# Reshaping a nanobody against YbeY

The starting design is a nanobody that rests mainly on its CDR2 loop, set against the strands and a neighboring helix of the endoribonuclease YbeY from a Bacillota bacterium. CDR1 and CDR3 meet a target loop, and the framework touches the helix. All structures and outcomes here are model predictions, untested by experiment.

Target sequence: MQLQLFYEQEFEGAGDLAFLVNQTAQAVEEAFSTSFPKECYNVIVASEGLVRQLNRDFRHNDSVTDVLSFPLGAGDEITGEIYICWRRVESQAQEYGHSRQREFCFLLVHGILHLLGYDHGEEPNPEMRAMEEKILARLNLGRV

Starting nanobody: EVQLVESGGGLVQAGGSLRLSCVASGITSISNLMAWYRQPPGNERDWVATIRIVYPSYADSVKGRFTVSRDNAKNTLYLQMNSLEPEDTATYYCWDAGRQIWGQGTLVTVSS

This is the structural model for those sequences.
């Protein structure tokens, strides 16, 4: 599994997330016991404006959201894209009493699992939640 | 019936500009991954540009001159072609990667 990190803009307090993205890819591979050699995703750290626009234009929902995942299929070297709203990482980390790093990794894992074929339709999805927790437990980011 | 229809081709002088459109019908939305290809006379079909959700990719021969964009509300893919050269002469095809369907093409002829 290969993840490529991009920033839509400079985000105050985000820092360099590349290490966390790489650790998350490794944790996913370990949890599934496979490397996913054909999965290549762009991970974009995004503004509220961009995620609202994408949610409206691709999902017909004119609202801000925390993460969007888009499968691209086999027609390109990039097989999926994940957009993570940095403002929602900040606000949800504060609300849940987590580090911003842990919240970013949670949203990233959530996005990856959707691209791997986990549908959560209506939340909660117990199977997806169990896998999210298994993966997050392999990340050394505090509470599990 | 699902169809992609390209338009906006024609004859243009070198250094000129054209805007190609690809309108999808018989579907509710174009795929997340869309592309432009071109087939020069007597040659194979070559990749020109790909658009993902936001960020495009371009063949080296068109970088800085061509811009791909999408309008999901109109089920339309665009190719803005600037600073056209005689080597850009080709039939241009729209490709919907998710459905693996091609348009019928639009001819672009660039004269010197």

Residues are numbered sequentially along each chain, not by an antibody scheme. Every substitution is in the binder, and each step is compared with the best design so far.

## Arg52Lys

Arg52 in CDR2 forms a salt bridge with target Asp76 and lies against target Leu72, Ile78 and Glu81. Could lysine weaken the interaction? Yes, it likely does, and no reliable pose emerges. Lysine keeps the charge, so arginine's reach and broad, flat tip may matter.

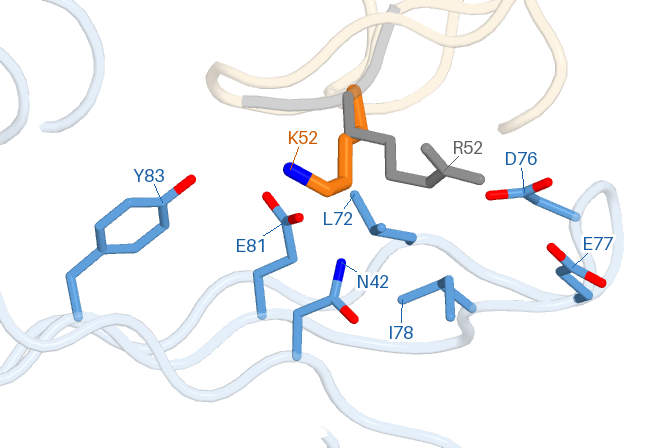
Arg52Lys overlaid on the earlier pose near target Leu72, Asp76 and Glu81, with the old side chain gray, the new one orange and target residues blue. The close-ups each come from a single predicted structure, whose polar contacts are dashed; the text counts only contacts that most of the models share.

## Val54Thr and Tyr55Met

In CDR2, Val54 touches target Leu54 and Tyr83, while Tyr55 rests on target Ile44. Does the nanobody bind better with threonine and methionine? No, it is predicted to bind worse. Its placement is uncertain, and neither substitution can be singled out.

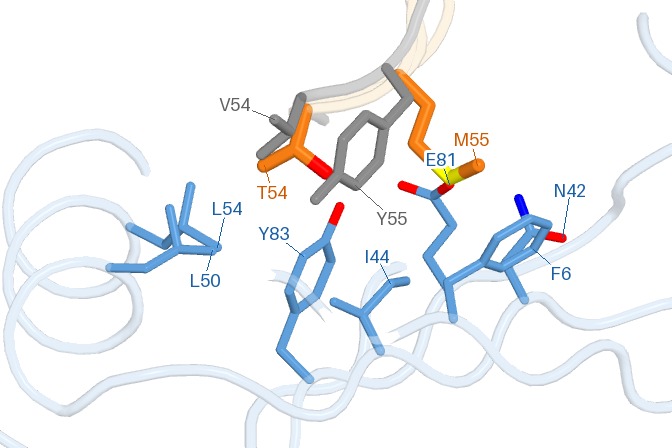
Val54Thr and Tyr55Met overlaid on the earlier pose near target Ile44, Leu54 and Tyr83.

## Asn32Tyr and Tyr55Met

Asn32 in CDR1 hydrogen-bonds to the backbone of target Pro71. Does binding go up with tyrosine here and methionine replacing Tyr55 beside target Ile44? No, modelled binding falls, with no dependable pose. Losing the hydrogen bond could contribute.

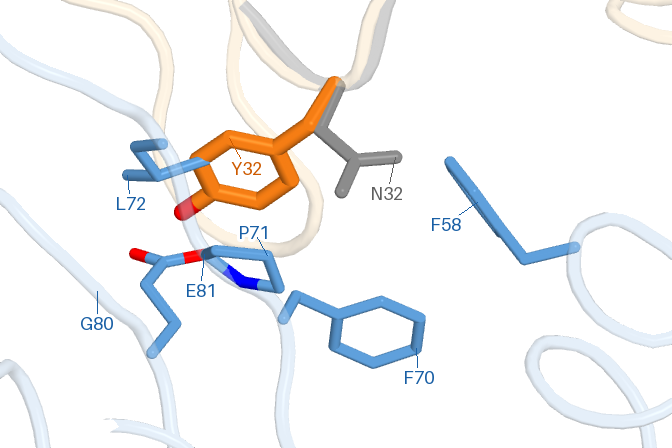
Asn32Tyr overlaid on the earlier pose near target Phe70, Pro71 and Leu72.

## Asn32Ala and Tyr55His

What do alanine and histidine at those same positions, facing target Pro71 and Ile44, do to affinity? They reduce it in the prediction, leaving the pose unsettled. Alanine has no side-chain hydrogen bond to offer, and histidine may suit a greasy neighbor poorly, so either could be responsible.

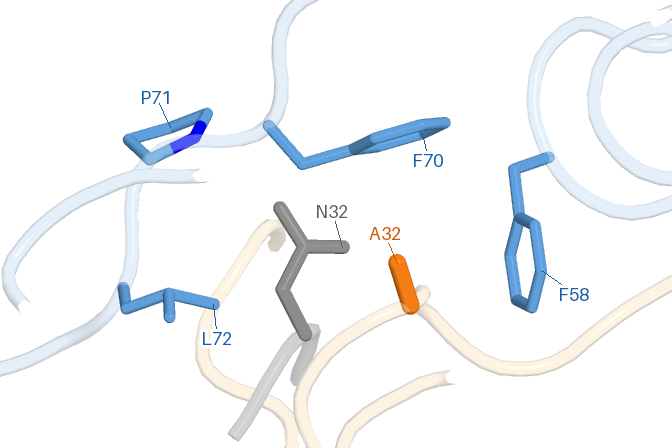
Asn32Ala near target Phe70, Pro71 and Leu72.

## Ile53Met

Ile53 in CDR2 nestles among target Leu54, Phe58, Phe70, Leu72 and Tyr83, and its backbone hydrogen-bonds to target Glu81. Could methionine weaken the interaction? Yes, probably, and the model finds no convincing pose. Both residues are hydrophobic, which suggests that this pocket also selects for shape.

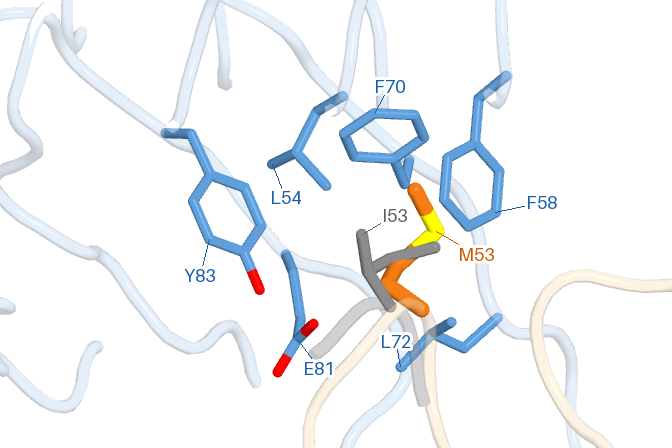
Ile53Met overlaid on the earlier pose near target Leu54, Phe58, Phe70 and Tyr83.

## Asn32Tyr

Does the nanobody bind better if tyrosine alone replaces Asn32, the partner of target Pro71? No, predicted binding is worse and the pose is unresolved. A bulky ring probably cannot reproduce the small amide's bond to the backbone.

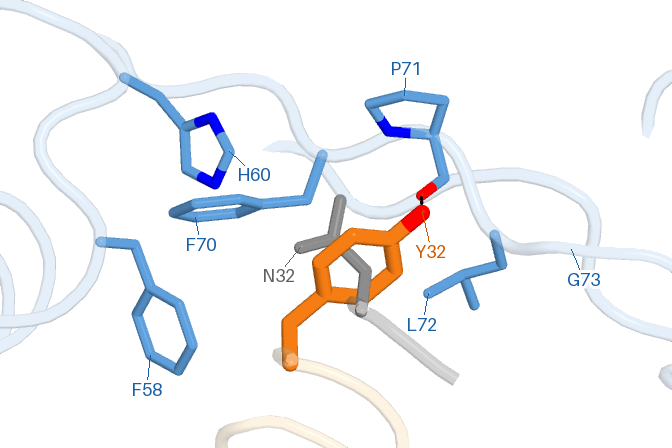
Asn32Tyr near target Phe70, Pro71 and Leu72.

## Val54Gln and Trp95Tyr

Val54 sits against target Leu54 and Tyr83, and Trp95 in CDR3 covers target Gly75. Do glutamine and tyrosine help? No, computed binding drops, without a trustworthy pose. Glutamine may be too long, or tyrosine may cover the loop less well.

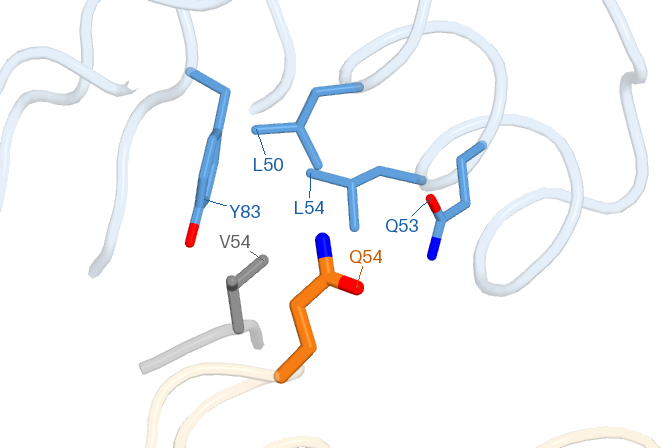
Val54Gln overlaid on the earlier pose near target Leu50, Leu54 and Tyr83.

## Leu33Tyr

Leu33 in CDR1 lies along the target loop at Leu72, Gly75 and Asp76. What does tyrosine do to affinity? It is expected to reduce it, and no clear pose forms. A rigid ring may fit this loop badly.

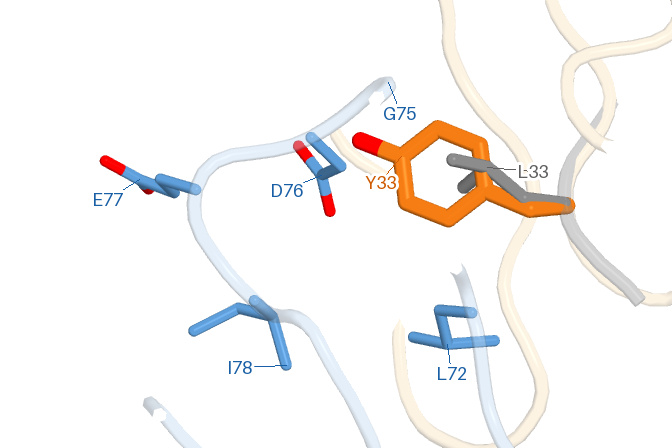
Leu33Tyr overlaid on the earlier pose near target Leu72, Gly75 and Asp76.

## Leu33Ile

Could isoleucine, an isomer of Leu33, weaken the interaction with that same loop? Yes, it likely does, again leaving the placement in doubt. Branching nearer the backbone may be awkward here.

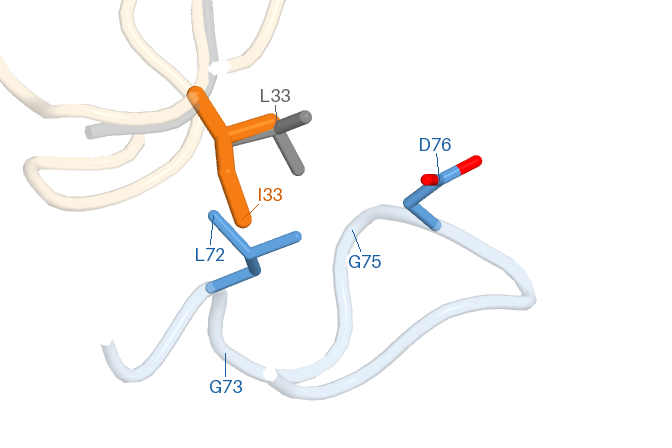
Leu33Ile overlaid on the earlier pose near target Leu72, Gly75 and Asp76.

## Leu33Arg and Tyr55Met

Leu33 touches target Leu72, Gly75 and Asp76, and Tyr55 touches target Ile44. Does the nanobody bind better with arginine and methionine? Yes, it is predicted to, and both are carried forward.

Arg33 forms a salt bridge with target Asp76 and hydrogen-bonds to the backbone of target Leu72 and Ala74. Met55 spreads across target Phe6, Ile44 and Glu81. Binder Val54 gains a backbone hydrogen bond to target Tyr83, while binder Ile53 loses touch with target Leu72. Arginine seems well matched to an acidic loop with accessible backbone, though the credit belongs to the pair.

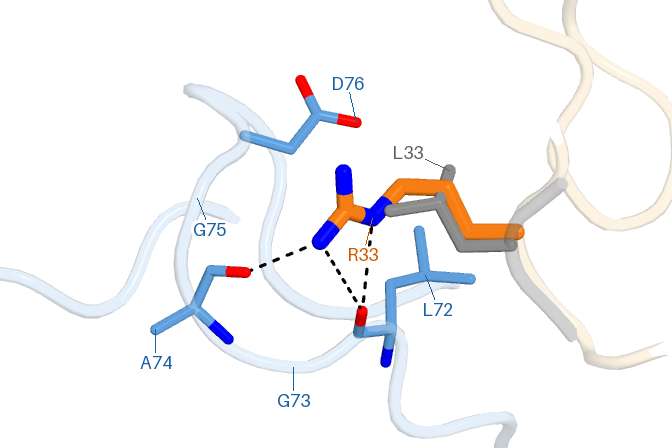
Leu33Arg near target Leu72, Ala74 and Asp76.

## Arg52Tyr and Met55Ile

Arg52 pairs with target Asp76, and Met55 contacts target Phe6, Ile44 and Glu81. Does binding go up with tyrosine and isoleucine? No, modelled binding is far worse, with no reliable pose. Tyrosine cannot make the salt bridge, and isoleucine has less reach, so both may contribute.

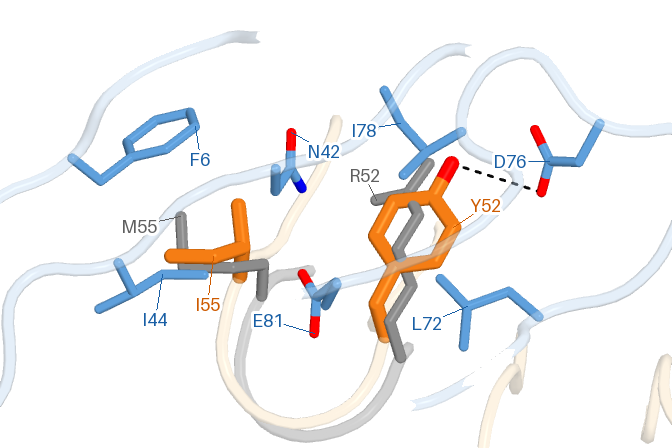
Arg52Tyr and Met55Ile near target Phe6, Ile44, Asp76 and Glu81.

## Arg33Trp and Thr50Ser

Arg33 grips the target loop's backbone and Asp76, which Thr50 in CDR2 only grazes. What do tryptophan and serine do to affinity? They sharply reduce it in the prediction, and the pose becomes uncertain. Losing arginine's polar bonds is the likelier cause, though it is not tested separately.

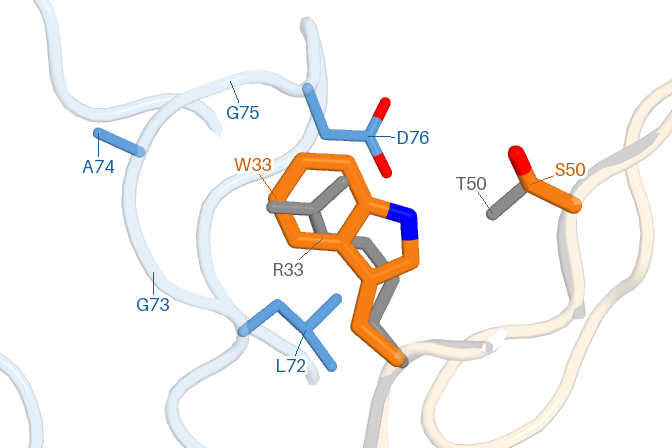
Arg33Trp and Thr50Ser overlaid on the earlier pose near target Leu72, Ala74 and Asp76.

## Ile53Val

Ile53 now contacts target Leu54, Phe58, Phe70 and Tyr83. Could valine weaken the interaction? Yes, it likely does. Valine keeps those partners and the backbone bond to target Glu81, so the contacts do not explain the loss. Being one carbon smaller, it may fill the pocket less fully.

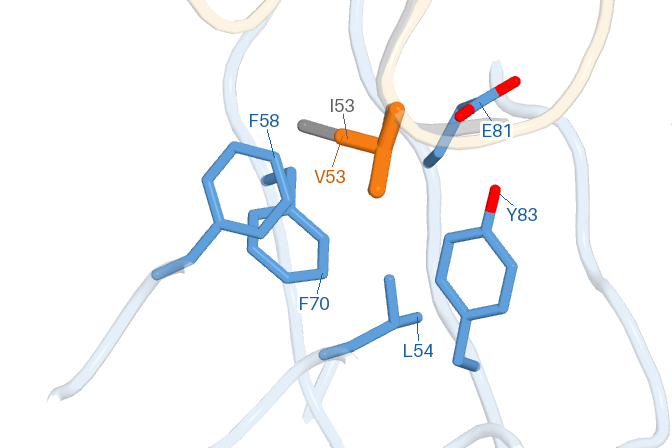
Ile53Val near target Leu54, Phe58, Phe70 and Tyr83.

## Val54Thr

Val54 leans on target Leu54 and Tyr83, with a backbone hydrogen bond to the latter. Does the nanobody bind better with threonine? Yes, far better by prediction, and the substitution is kept.

Thr54 retains the backbone bond and adds a side-chain hydrogen bond to target Tyr83, probably because it offers a hydroxyl within valine's shape. Thr54 and Met55 fared worse earlier, when binder position 33 was leucine, so the benefit may depend on Arg33 anchoring the pose.

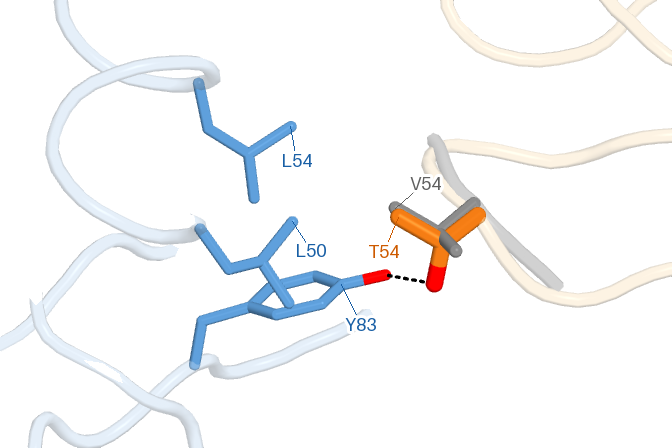
Val54Thr near target Leu50, Leu54 and Tyr83.

## Gly98Asp

Gly98 in CDR3 has no lasting contact with the target. Does aspartate make the nanobody bind better? Yes, computed binding goes up, and Asp98 stays. It makes no lasting contact either. Binder Ile53 gains packing against target Glu81 and framework Arg70 leaves target Phe58, but these shifts do not clearly explain the gain.

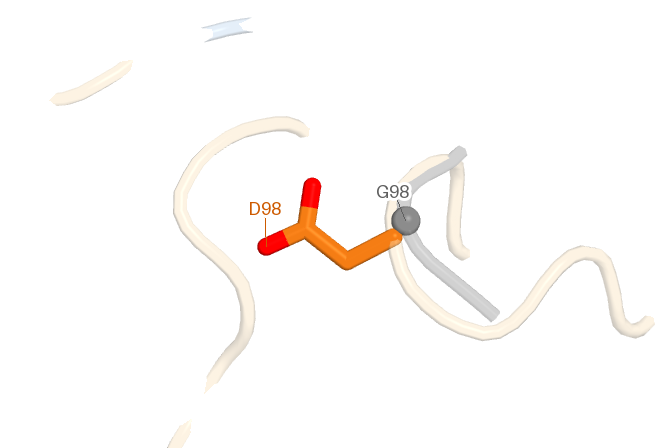
Gly98Asp, with no target residue close enough to be drawn.

## Ile30Tyr and Arg33Asp

Ile30 in CDR1 brushes target Phe58, while Arg33 holds target Asp76 and the nearby backbone. What do tyrosine and aspartate do to affinity? They greatly reduce it in the model.

Tyr30 still only brushes target Phe58. Asp33 touches target Leu72 and hydrogen-bonds to the backbone of target Gly73, but the salt bridge is gone, and binder Ile53 loses its packing on target Glu81. Placing a negative charge near target Asp76 is the most plausible cause.

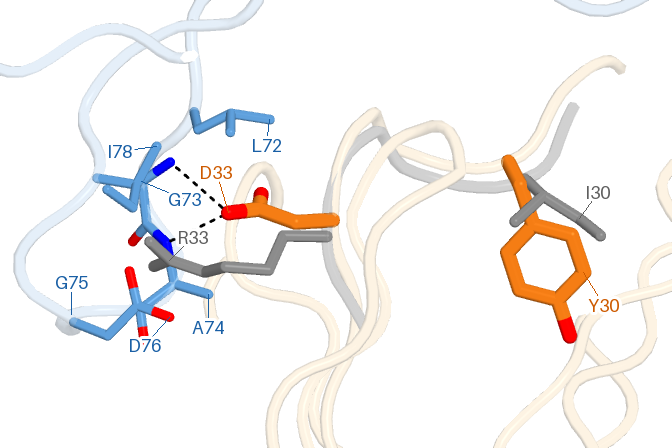
Arg33Asp and Ile30Tyr, with target Leu72, Gly73 and Asp76 drawn.

## What this target wants

The best design overall carries Leu33Arg, Val54Thr, Tyr55Met and Gly98Asp. It is predicted to bind far better than the start, with a confidently modelled interface.

Final nanobody: EVQLVESGGGLVQAGGSLRLSCVASGITSISNRMAWYRQPPGNERDWVATIRITMPSYADSVKGRFTVSRDNAKNTLYLQMNSLEPEDTATYYCWDADRQIWGQGTLVTVSS

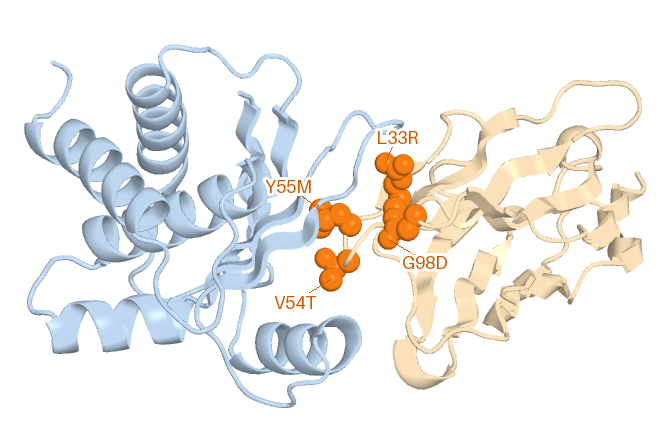
The final complex, with the target pale blue, the binder pale orange and the side chains that differ from the start as orange spheres.

At the target's acidic loop, the predictions favor arginines at binder positions 33 and 52, both paired with target Asp76. Next to them, they favor Asn32 for its bond to the backbone of target Pro71.

On the target's strands and helix, they favor isoleucine at binder position 53 to fill the hydrophobic pocket, and a small hydroxyl-bearing threonine at 54 to bond with target Tyr83. Flexible Met55 covers target Phe6 and Ile44, though its own contribution is never isolated. Framework Asn72 meets target Asp57 and Phe58, and binder Asp98 appears to help indirectly.

The predictions argue against aromatic rings at binder positions 32, 33 and 52 and a negative charge at 33, although some of that evidence comes from paired substitutions. Even conservative swaps, such as lysine at 52 or methionine or valine at 53, are expected to weaken binding.